Client: The target is a glycosyltransferase from Streptococcus loxodontisalivarius.

Target sequence: MLVACKGSAKIQGTWKAQDPSDNNMKVVITDTSISIDGESSDYTQNGIGIVNGIHYYVIKLKDYDNYYSIIFPDSDDDVAIMLQIDDTDEPLQGSMILAMNKSETPDYTDYAEKYMDTSQ

Starting nanobody: QVQLVESGGGLVQAGGSLKVSCAASGRSISSFSMAWFRQAPGKEREFVSGIRANGSTEYADSVKGRFTISRDNTKNTVSLQMDSLKPEDTAVYYCAAGFLLITRIGRENSYYYWGQGTQVTVSS

Predicted complex (target, then binder):
Amino acid sequence: MLVACKGSAKIQGTWKAQDPSDNNMKVVITDTSISIDGESSDYTQNGIGIVNGIHYYVIKLKDYDNYYSIIFPDSDDDVAIMLQIDDTDEPLQGSMILAMNKSETPDYTDYAEKYMDTSQ
Amino acid sequence: QVQLVESGGGLVQAGGSLKVSCAASGRSISSFSMAWFRQAPGKEREFVSGIRANGSTEYADSVKGRFTISRDNTKNTVSLQMDSLKPEDTAVYYCAAGFLLITRIGRENSYYYWGQGTQVTVSS
């Protein structure tokens, strides 16, 4: 059962981002909205947790049955990734749609190799 | 991860109608924005119509009032009903899927998955 809340302070702020097609974009997250290149959507935070030391935050867009996980895979809080997920019971299972970083434009391919590769 | 296969293309007389369909597999389209693009010989690929996960739609000005996009999340398909067809509608029609949050419905490079295309030919 998912409880809808305002977004945690940790996910809030202005992020530089890159998508799988190497498009750069600016993501602004407040406690109630997410804006990508100026296009804003309302959201609720529907989950929060830690798996194997990895902090994750599940958000849901208003008016859509769409869920995303914002994941902090590194000890550096400036580093995050966003997944589009199909199952909120599997918040780390999904497609990485954005590499995100508060300080510099991230390289999507580099983040995907570092944080999504499970082959070791 | 998502494979898109278009069907339903063919030859039709001007003024006629045709329905093209896109079958998706590998993953449900319920969380994706879906679109049709088309490319005529010697031209750049152009946006035709798109439909968001919540059902909201957009159309290129050249097809408004003549084309209708729809989605069926249960069958994992998206369709384009094309009425009052004109010779300038002749093109290869491509189905595309993008992640809703980051896809801009009319922007080609915001779509991540693409089909192989289906030929629509409108004779005068």

What is the site like?

Consultant: Its strands carry hydrophobic side chains, including M25, I36, L61, Y68 and I97, alongside polar D19, N23 and Q84. Loops contribute P20, S21, Y64 and N66. Every structure and outcome here is computed, not measured. Numbering runs sequentially along each chain, rather than by an antibody scheme.

Client: Does the nanobody double swap R104Q/Y112H disrupt association with the target?

Consultant: No, association is predicted to improve. The starting design has no reliable pose, whereas this one settles onto the site. In CDR3, the third binding loop, H112 hydrogen-bonds to target D19 and rests against P20, while Q104 only grazes target D37 and E39. Histidine can donate a hydrogen bond to a carboxylate, which may help, but either swap could be responsible. This becomes the running best.

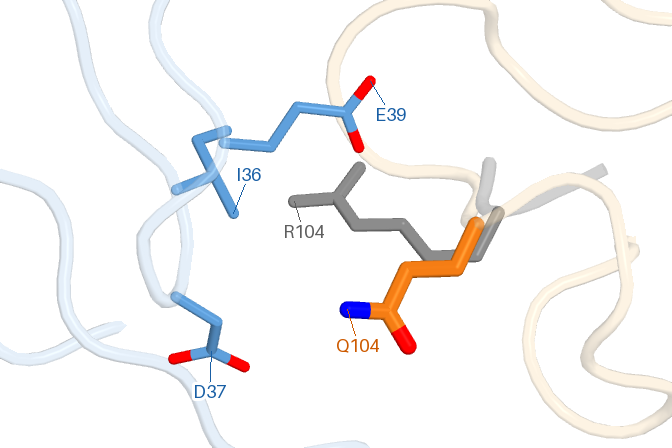
R104Q near target I36, D37 and E39, with the old side chain gray, the new one orange and target residues blue. Throughout, dashed lines are the polar contacts of just the one model drawn; a bond that most other predictions lack is treated as absent in the text.

Client: Claim: the A53G/F99Y variant is a better binder than the running best. Agree or disagree?

Consultant: Agree, it is predicted to bind better. In CDR2, losing the alanine methyl leaves G53 scarcely touching target Y64. In CDR3, Y99 keeps the phenylalanine's packing against target S95 and I97, but not Q84, and binder I102 loses target I36. These contacts don't explain the gain. Both swaps carry forward.

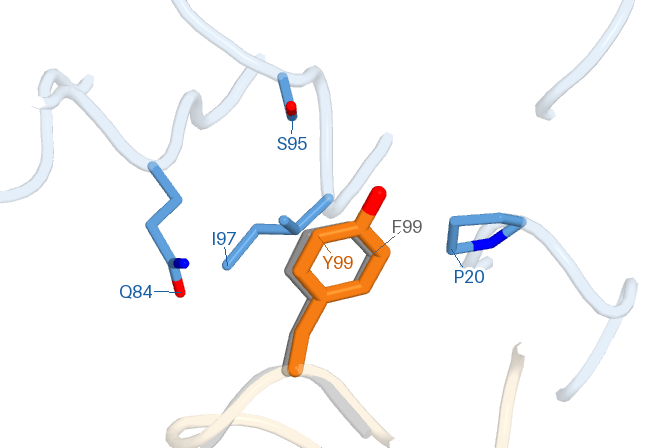
F99Y beside target P20, Q84, S95 and I97.

Client: Explain how Y99R/N109L changes binding.

Consultant: It sharply erodes predicted binding. Y99 lay against target S95 and I97, and CDR3's N109 made a backbone hydrogen bond to target N23; now no dependable pose emerges. A flexible, charged arginine may be a poor substitute for a ring beside I97. Neither swap is kept.

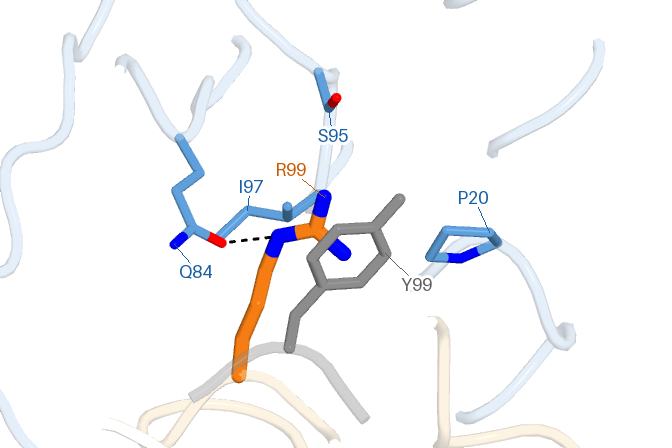
Y99R with target P20, Q84, S95 and I97.

Client: Does Y99N/L101F disrupt association?

Consultant: Yes, severely in the prediction, with no credible pose. In the running best, CDR3's L101 nestles in a hydrophobic pocket of target I34, I36, L61, Y68, M82 and I97. Phenylalanine may fit there less well, while asparagine removes the ring at 99. This trial can't separate the two, and both are dropped.

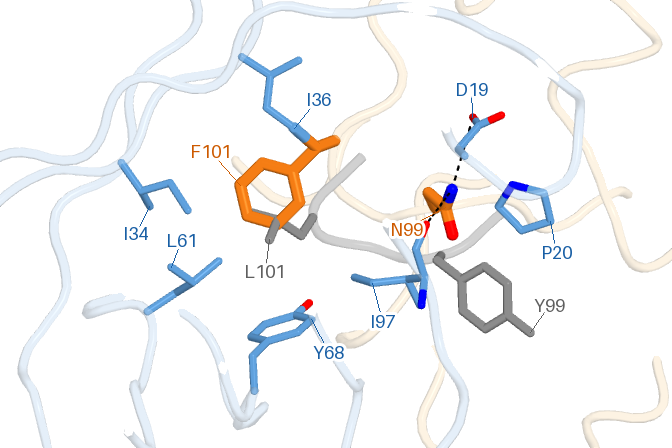
Y99N/L101F with target P20, I34, I36, L61, Y68 and I97.

Client: Claim: N54D/Y99H beats the running best. Agree or disagree?

Consultant: Disagree; it is expected to bind worse. CDR2 position 54 leans on target Y64 either way. H99 retains target I97 and gains a hydrogen bond to Q84, but loses the packing on S95. An added hydrogen bond need not pay, since polar groups must give up water to form it. The running best stands.

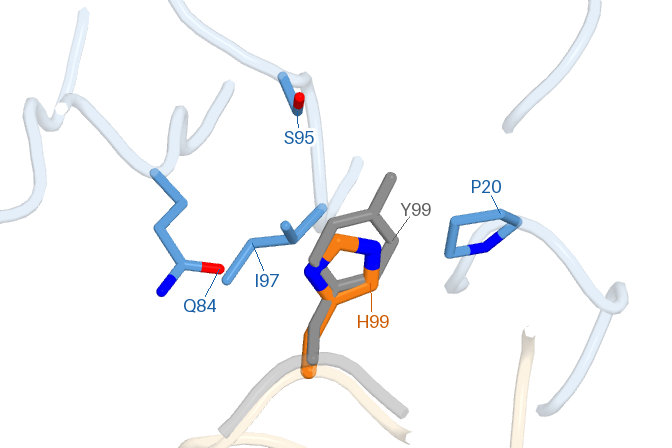
Y99H near target P20, Q84, S95 and I97.

Client: How does Q104Y/S110H change binding?

Consultant: It weakens modelled binding. Both CDR3 positions are peripheral: Q104 skims target I36 and D37, whereas Y104 packs against E39, and position 110 just brushes target N23 before and after. The contacts offer no clear reason for the decline. Neither swap stays.

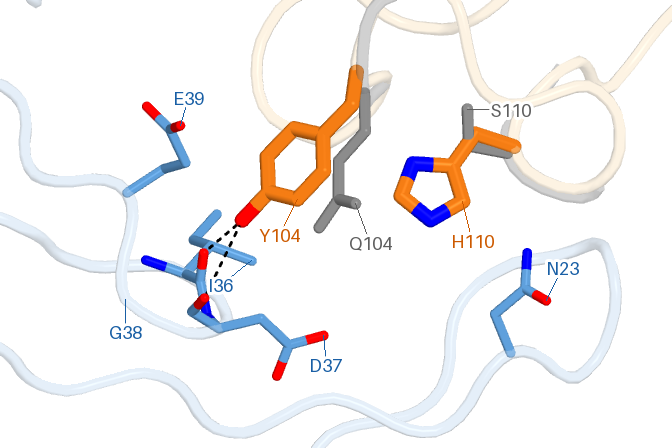
Q104Y/S110H with target N23, I36, D37 and E39.

Client: Does R27K/L101E disrupt association?

Consultant: Yes, predicted association suffers greatly. In CDR1, R27's salt bridge to target D86 and hydrogen bond to S95 give way to glancing lysine contacts. E101 leaves the pocket to lie against target Y64 and hydrogen-bond to N66 and Y68. The pose shifts, moving binder L100 onto target I97 and L98 and pulling binder I102 off target D19 and M25. The cost of burying a carboxylate is a likely cause. Both are discarded.

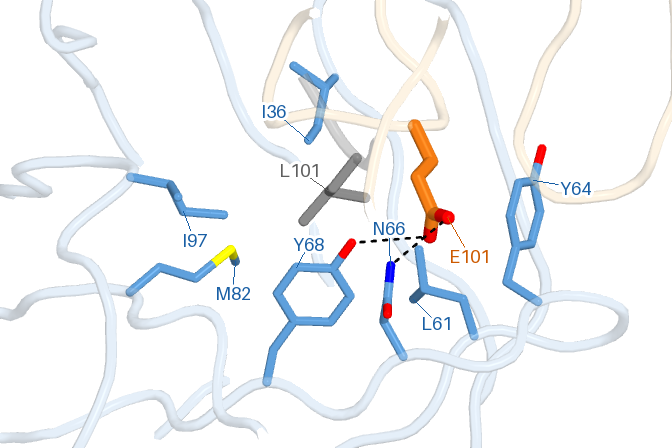
L101E with target I36, L61, Y64, N66, Y68 and I97.

Client: Claim: Y99L/L101V is the better binder. Agree or disagree?

Consultant: Disagree; its computed binding is worse. Position 99 trades target S95 and I97 for P20, and V101 gives up the pocket for packing and a backbone hydrogen bond with target Y64. The pose shifts again, bringing binder L100 onto target M25, I36 and I97. Valine is hydrophobic but perhaps too short to anchor the loop. The running best is unchanged.

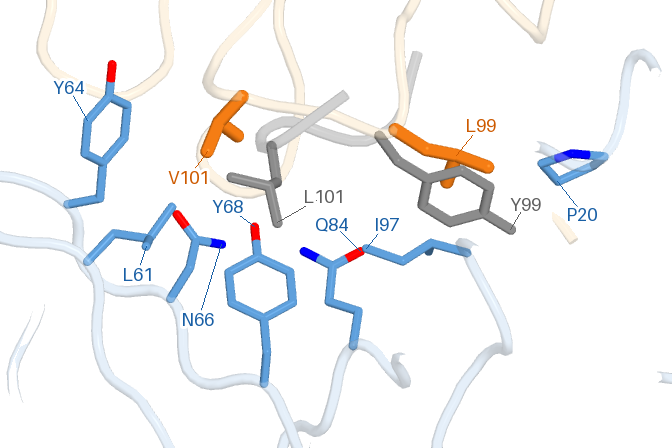
Y99L/L101V with target P20, L61, Y64, Y68 and I97.

Client: Briefly, what does L101F/H112N do to binding?

Consultant: It erodes predicted binding heavily. F101 stays in the pocket, gaining target Y64 but losing I97. N112 hydrogen-bonds to target S21 in place of histidine's contacts with D19 and P20. Binder I102 also loses target D19 and M25, and binder N54 loses target Y64. Loosening around D19 may contribute. Neither swap is retained.

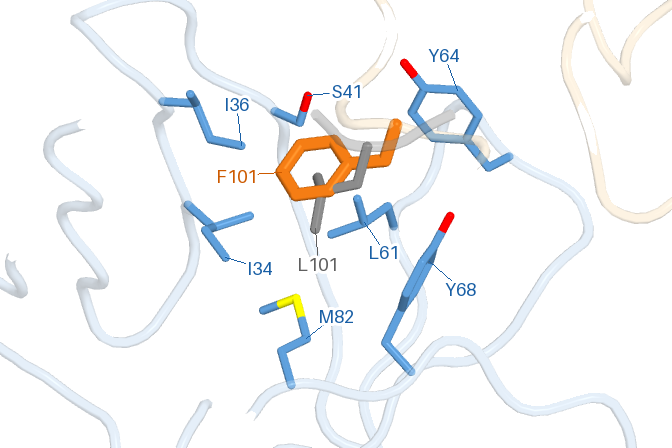
L101F among target I34, I36, L61, Y64, Y68 and M82.

Client: Does R27T/Y99L disrupt association?

Consultant: Yes, association is predicted to weaken. T27 has no lasting contact to replace arginine's bonds to target D86 and S95. L99 keeps target I97 and exchanges S95 for P20, while binder I102 slips off target I97. Leucine may not reproduce the ring's flat packing surface, though the two swaps aren't separated. Both are set aside.

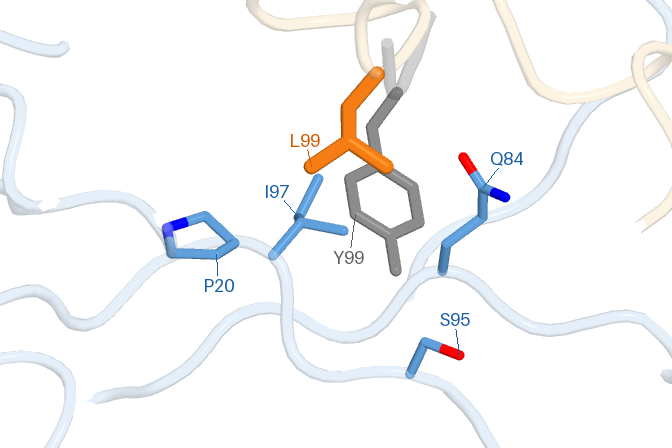
Y99L beside target P20, Q84, S95 and I97.

Client: Claim: G53D/L100V improves on the running best. Agree or disagree?

Consultant: Agree, modelled binding is better. V100 in CDR3 rests on target Y64 as leucine did. Position 53, formerly grazing Y64, now puts a negative charge near target D65, normally unfavorable. Elsewhere, binder S31 gains a hydrogen bond to target Q84, and binder Y111 a backbone one to target S21. Binder L101 trades target I34 and M82 for Y64, which binder N54 releases. A subtle reseating may outweigh the repulsion. Both swaps carry forward.

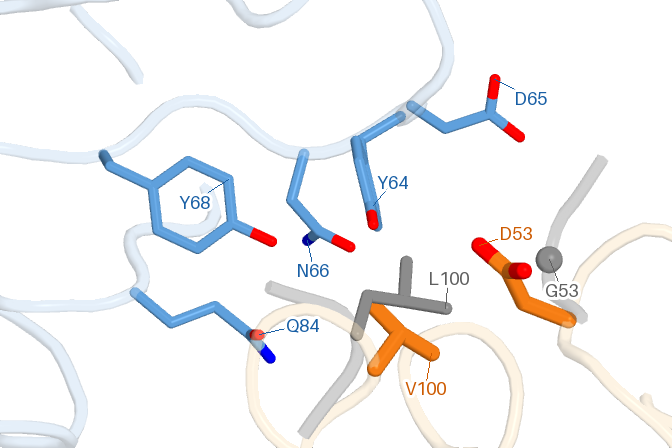
G53D/L100V near target Y64, D65, N66 and Y68.

Client: Explain how Y99L/Y111W changes binding.

Consultant: Predicted binding falls steeply, and no reliable pose remains. Y99 had been lying against target P20, S95 and I97, with CDR3's Y111 making its backbone bond to target S21. Tryptophan could in principle keep such a bond, so its bulk or the missing ring at 99 may be at fault. Neither is adopted.

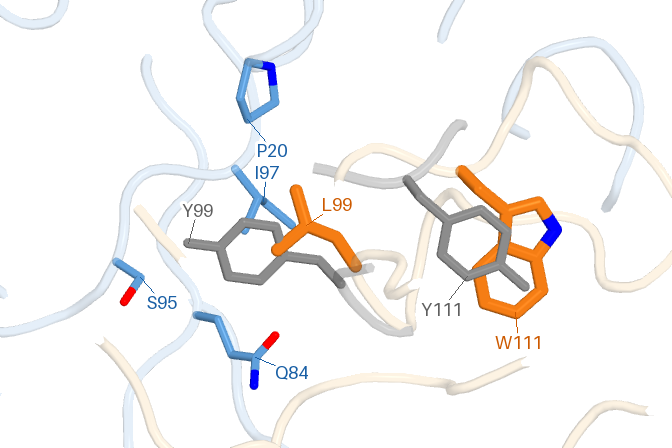
Y99L/Y111W with target P20, Q84, S95 and I97.

Client: Does R27V/L101I disrupt association?

Consultant: No, predicted association is about the same. I101 meets the same target residues as leucine: I36, L61, Y64, Y68 and I97. V27 forfeits the bonds to target D86 and S95. This suggests that the pocket accepts either isomer and the salt bridge is dispensable, although opposing effects could cancel. The running best stays.

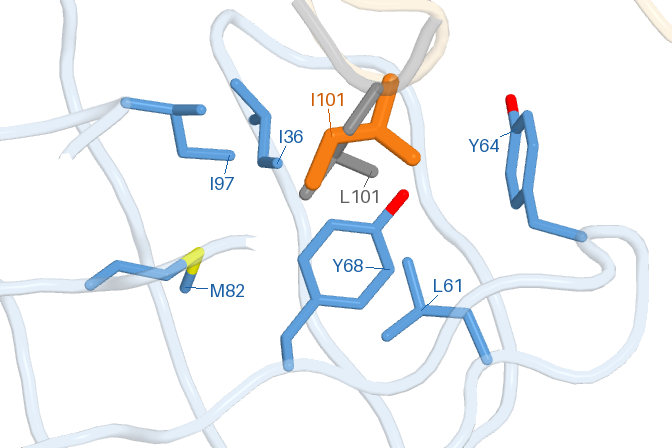
L101I among target I36, L61, Y64, Y68, M82 and I97.

Client: Claim: I102S/S110L binds better. Agree or disagree?

Consultant: Disagree; it is predicted to bind far worse, without a trustworthy pose. CDR3's I102 had spanned target D19, I36, I97 and L98, whereas S110 hardly reached target N23. Putting small, polar serine over that largely hydrophobic patch seems the likelier cause. Both swaps are dropped.

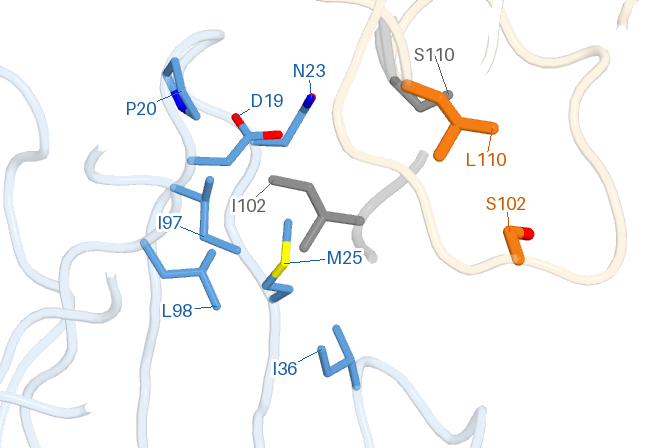
I102S/S110L laid onto the earlier design's pose, with target D19, N23, M25, I36, I97 and L98.

Client: How does D53I/L101G alter binding?

Consultant: It greatly erodes computed binding, leaving no convincing pose. Isoleucine removes the like charge near target D65, but glycine has no side chain to put against target I36, L61, Y64, Y68 and I97. An empty pocket and a floppier loop plausibly dominate. Neither swap is kept.

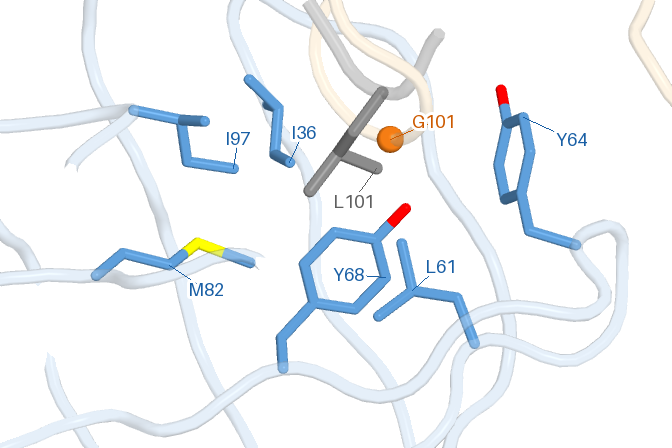
L101G with target I36, L61, Y64, Y68, M82 and I97.

Client: Does R27S/N109H disrupt association?

Consultant: No, the prediction is that association is promoted. S27 gives up arginine's bonds to target D86 and S95 and finds no stable partner, while H109 keeps the backbone hydrogen bond to target N23. That leaves the gain unexplained, but again suggests the salt bridge is unnecessary. Both swaps join the running best.

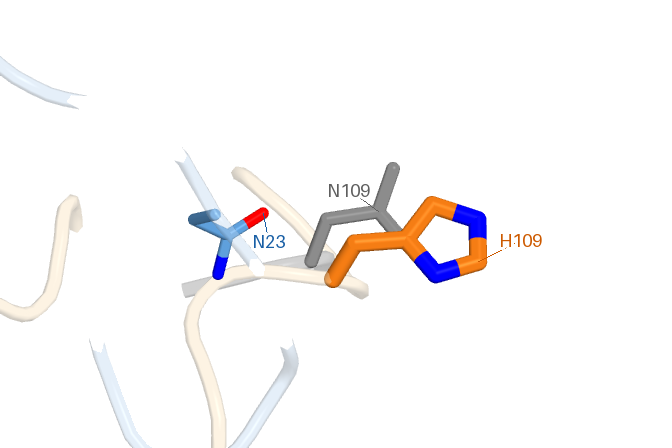
N109H beside target N23.

Client: Claim: S31Y/L101F outdoes the running best. Agree or disagree?

Consultant: Disagree; expected binding is worse. In CDR1, S31's hydrogen bond to target Q84 is replaced by tyrosine packing against N66, Q84 and D86, with a hydrogen bond to D86. F101 adds target I34 and M82 but again loses I97. Every trial containing L101F fares worse, hinting at a shape mismatch, though it never appears alone. Neither swap carries forward.

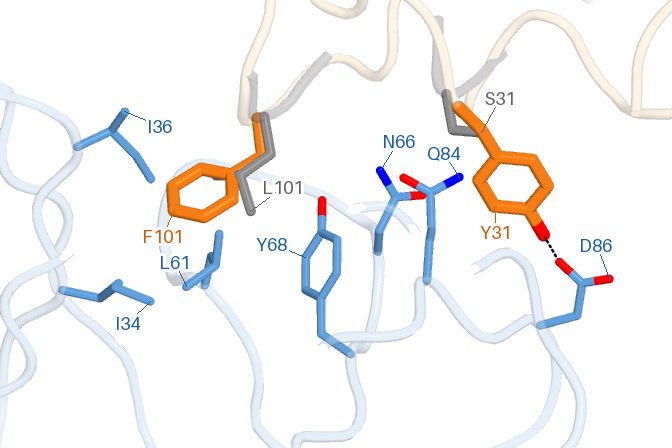
S31Y/L101F with target I34, I36, L61, N66, Y68, Q84 and D86.

Client: Which design is best overall?

Consultant: The one carrying R27S/A53D/F99Y/L100V/R104Q/N109H/Y112H. It is predicted to bind far better than the start, with a confidently modelled interface.

Final sequence: QVQLVESGGGLVQAGGSLKVSCAASGSSISSFSMAWFRQAPGKEREFVSGIRDNGSTEYADSVKGRFTISRDNTKNTVSLQMDSLKPEDTAVYYCAAGYVLITQIGREHSYHYWGQGTQVTVSS

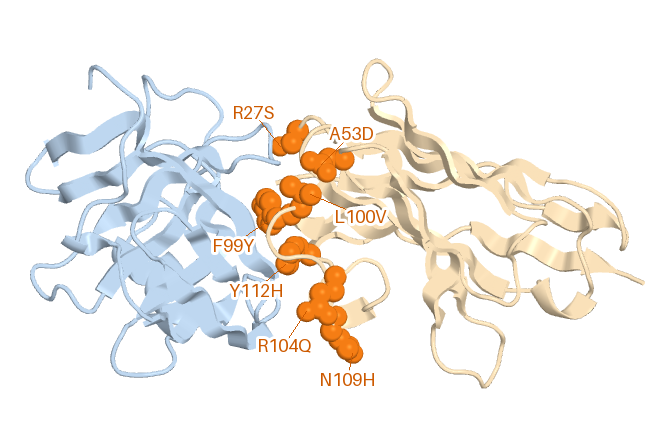
The whole final complex, with the target pale blue, the binder pale orange and side chains that differ from the start as orange spheres.

Client: What does this target want from a binder?

Consultant: The predictions favor a hydrophobic CDR3 core, though paired swaps make each preference an inference. Binder position 101 suits leucine or isoleucine, filling the pocket of target I36, L61, Y64, Y68 and I97. Around it, tyrosine at 99 covers target P20, S95 and I97, valine at 100 meets Y64, and isoleucine at 102 lies against D19, M25, I97 and L98.

Hydrogen bonds ring that core: binder H112 to target D19, binder S31 to target Q84, and backbone bonds linking binder H109 and Y111 to target N23 and S21. A salt bridge from position 27 appears optional.

The predictions argue against a negative charge, an aromatic ring or a shorter side chain at 101, against arginine, asparagine, histidine or leucine at 99, and against serine at 102. They favor preserving the fit of this core over adding bulk to reach more of the target.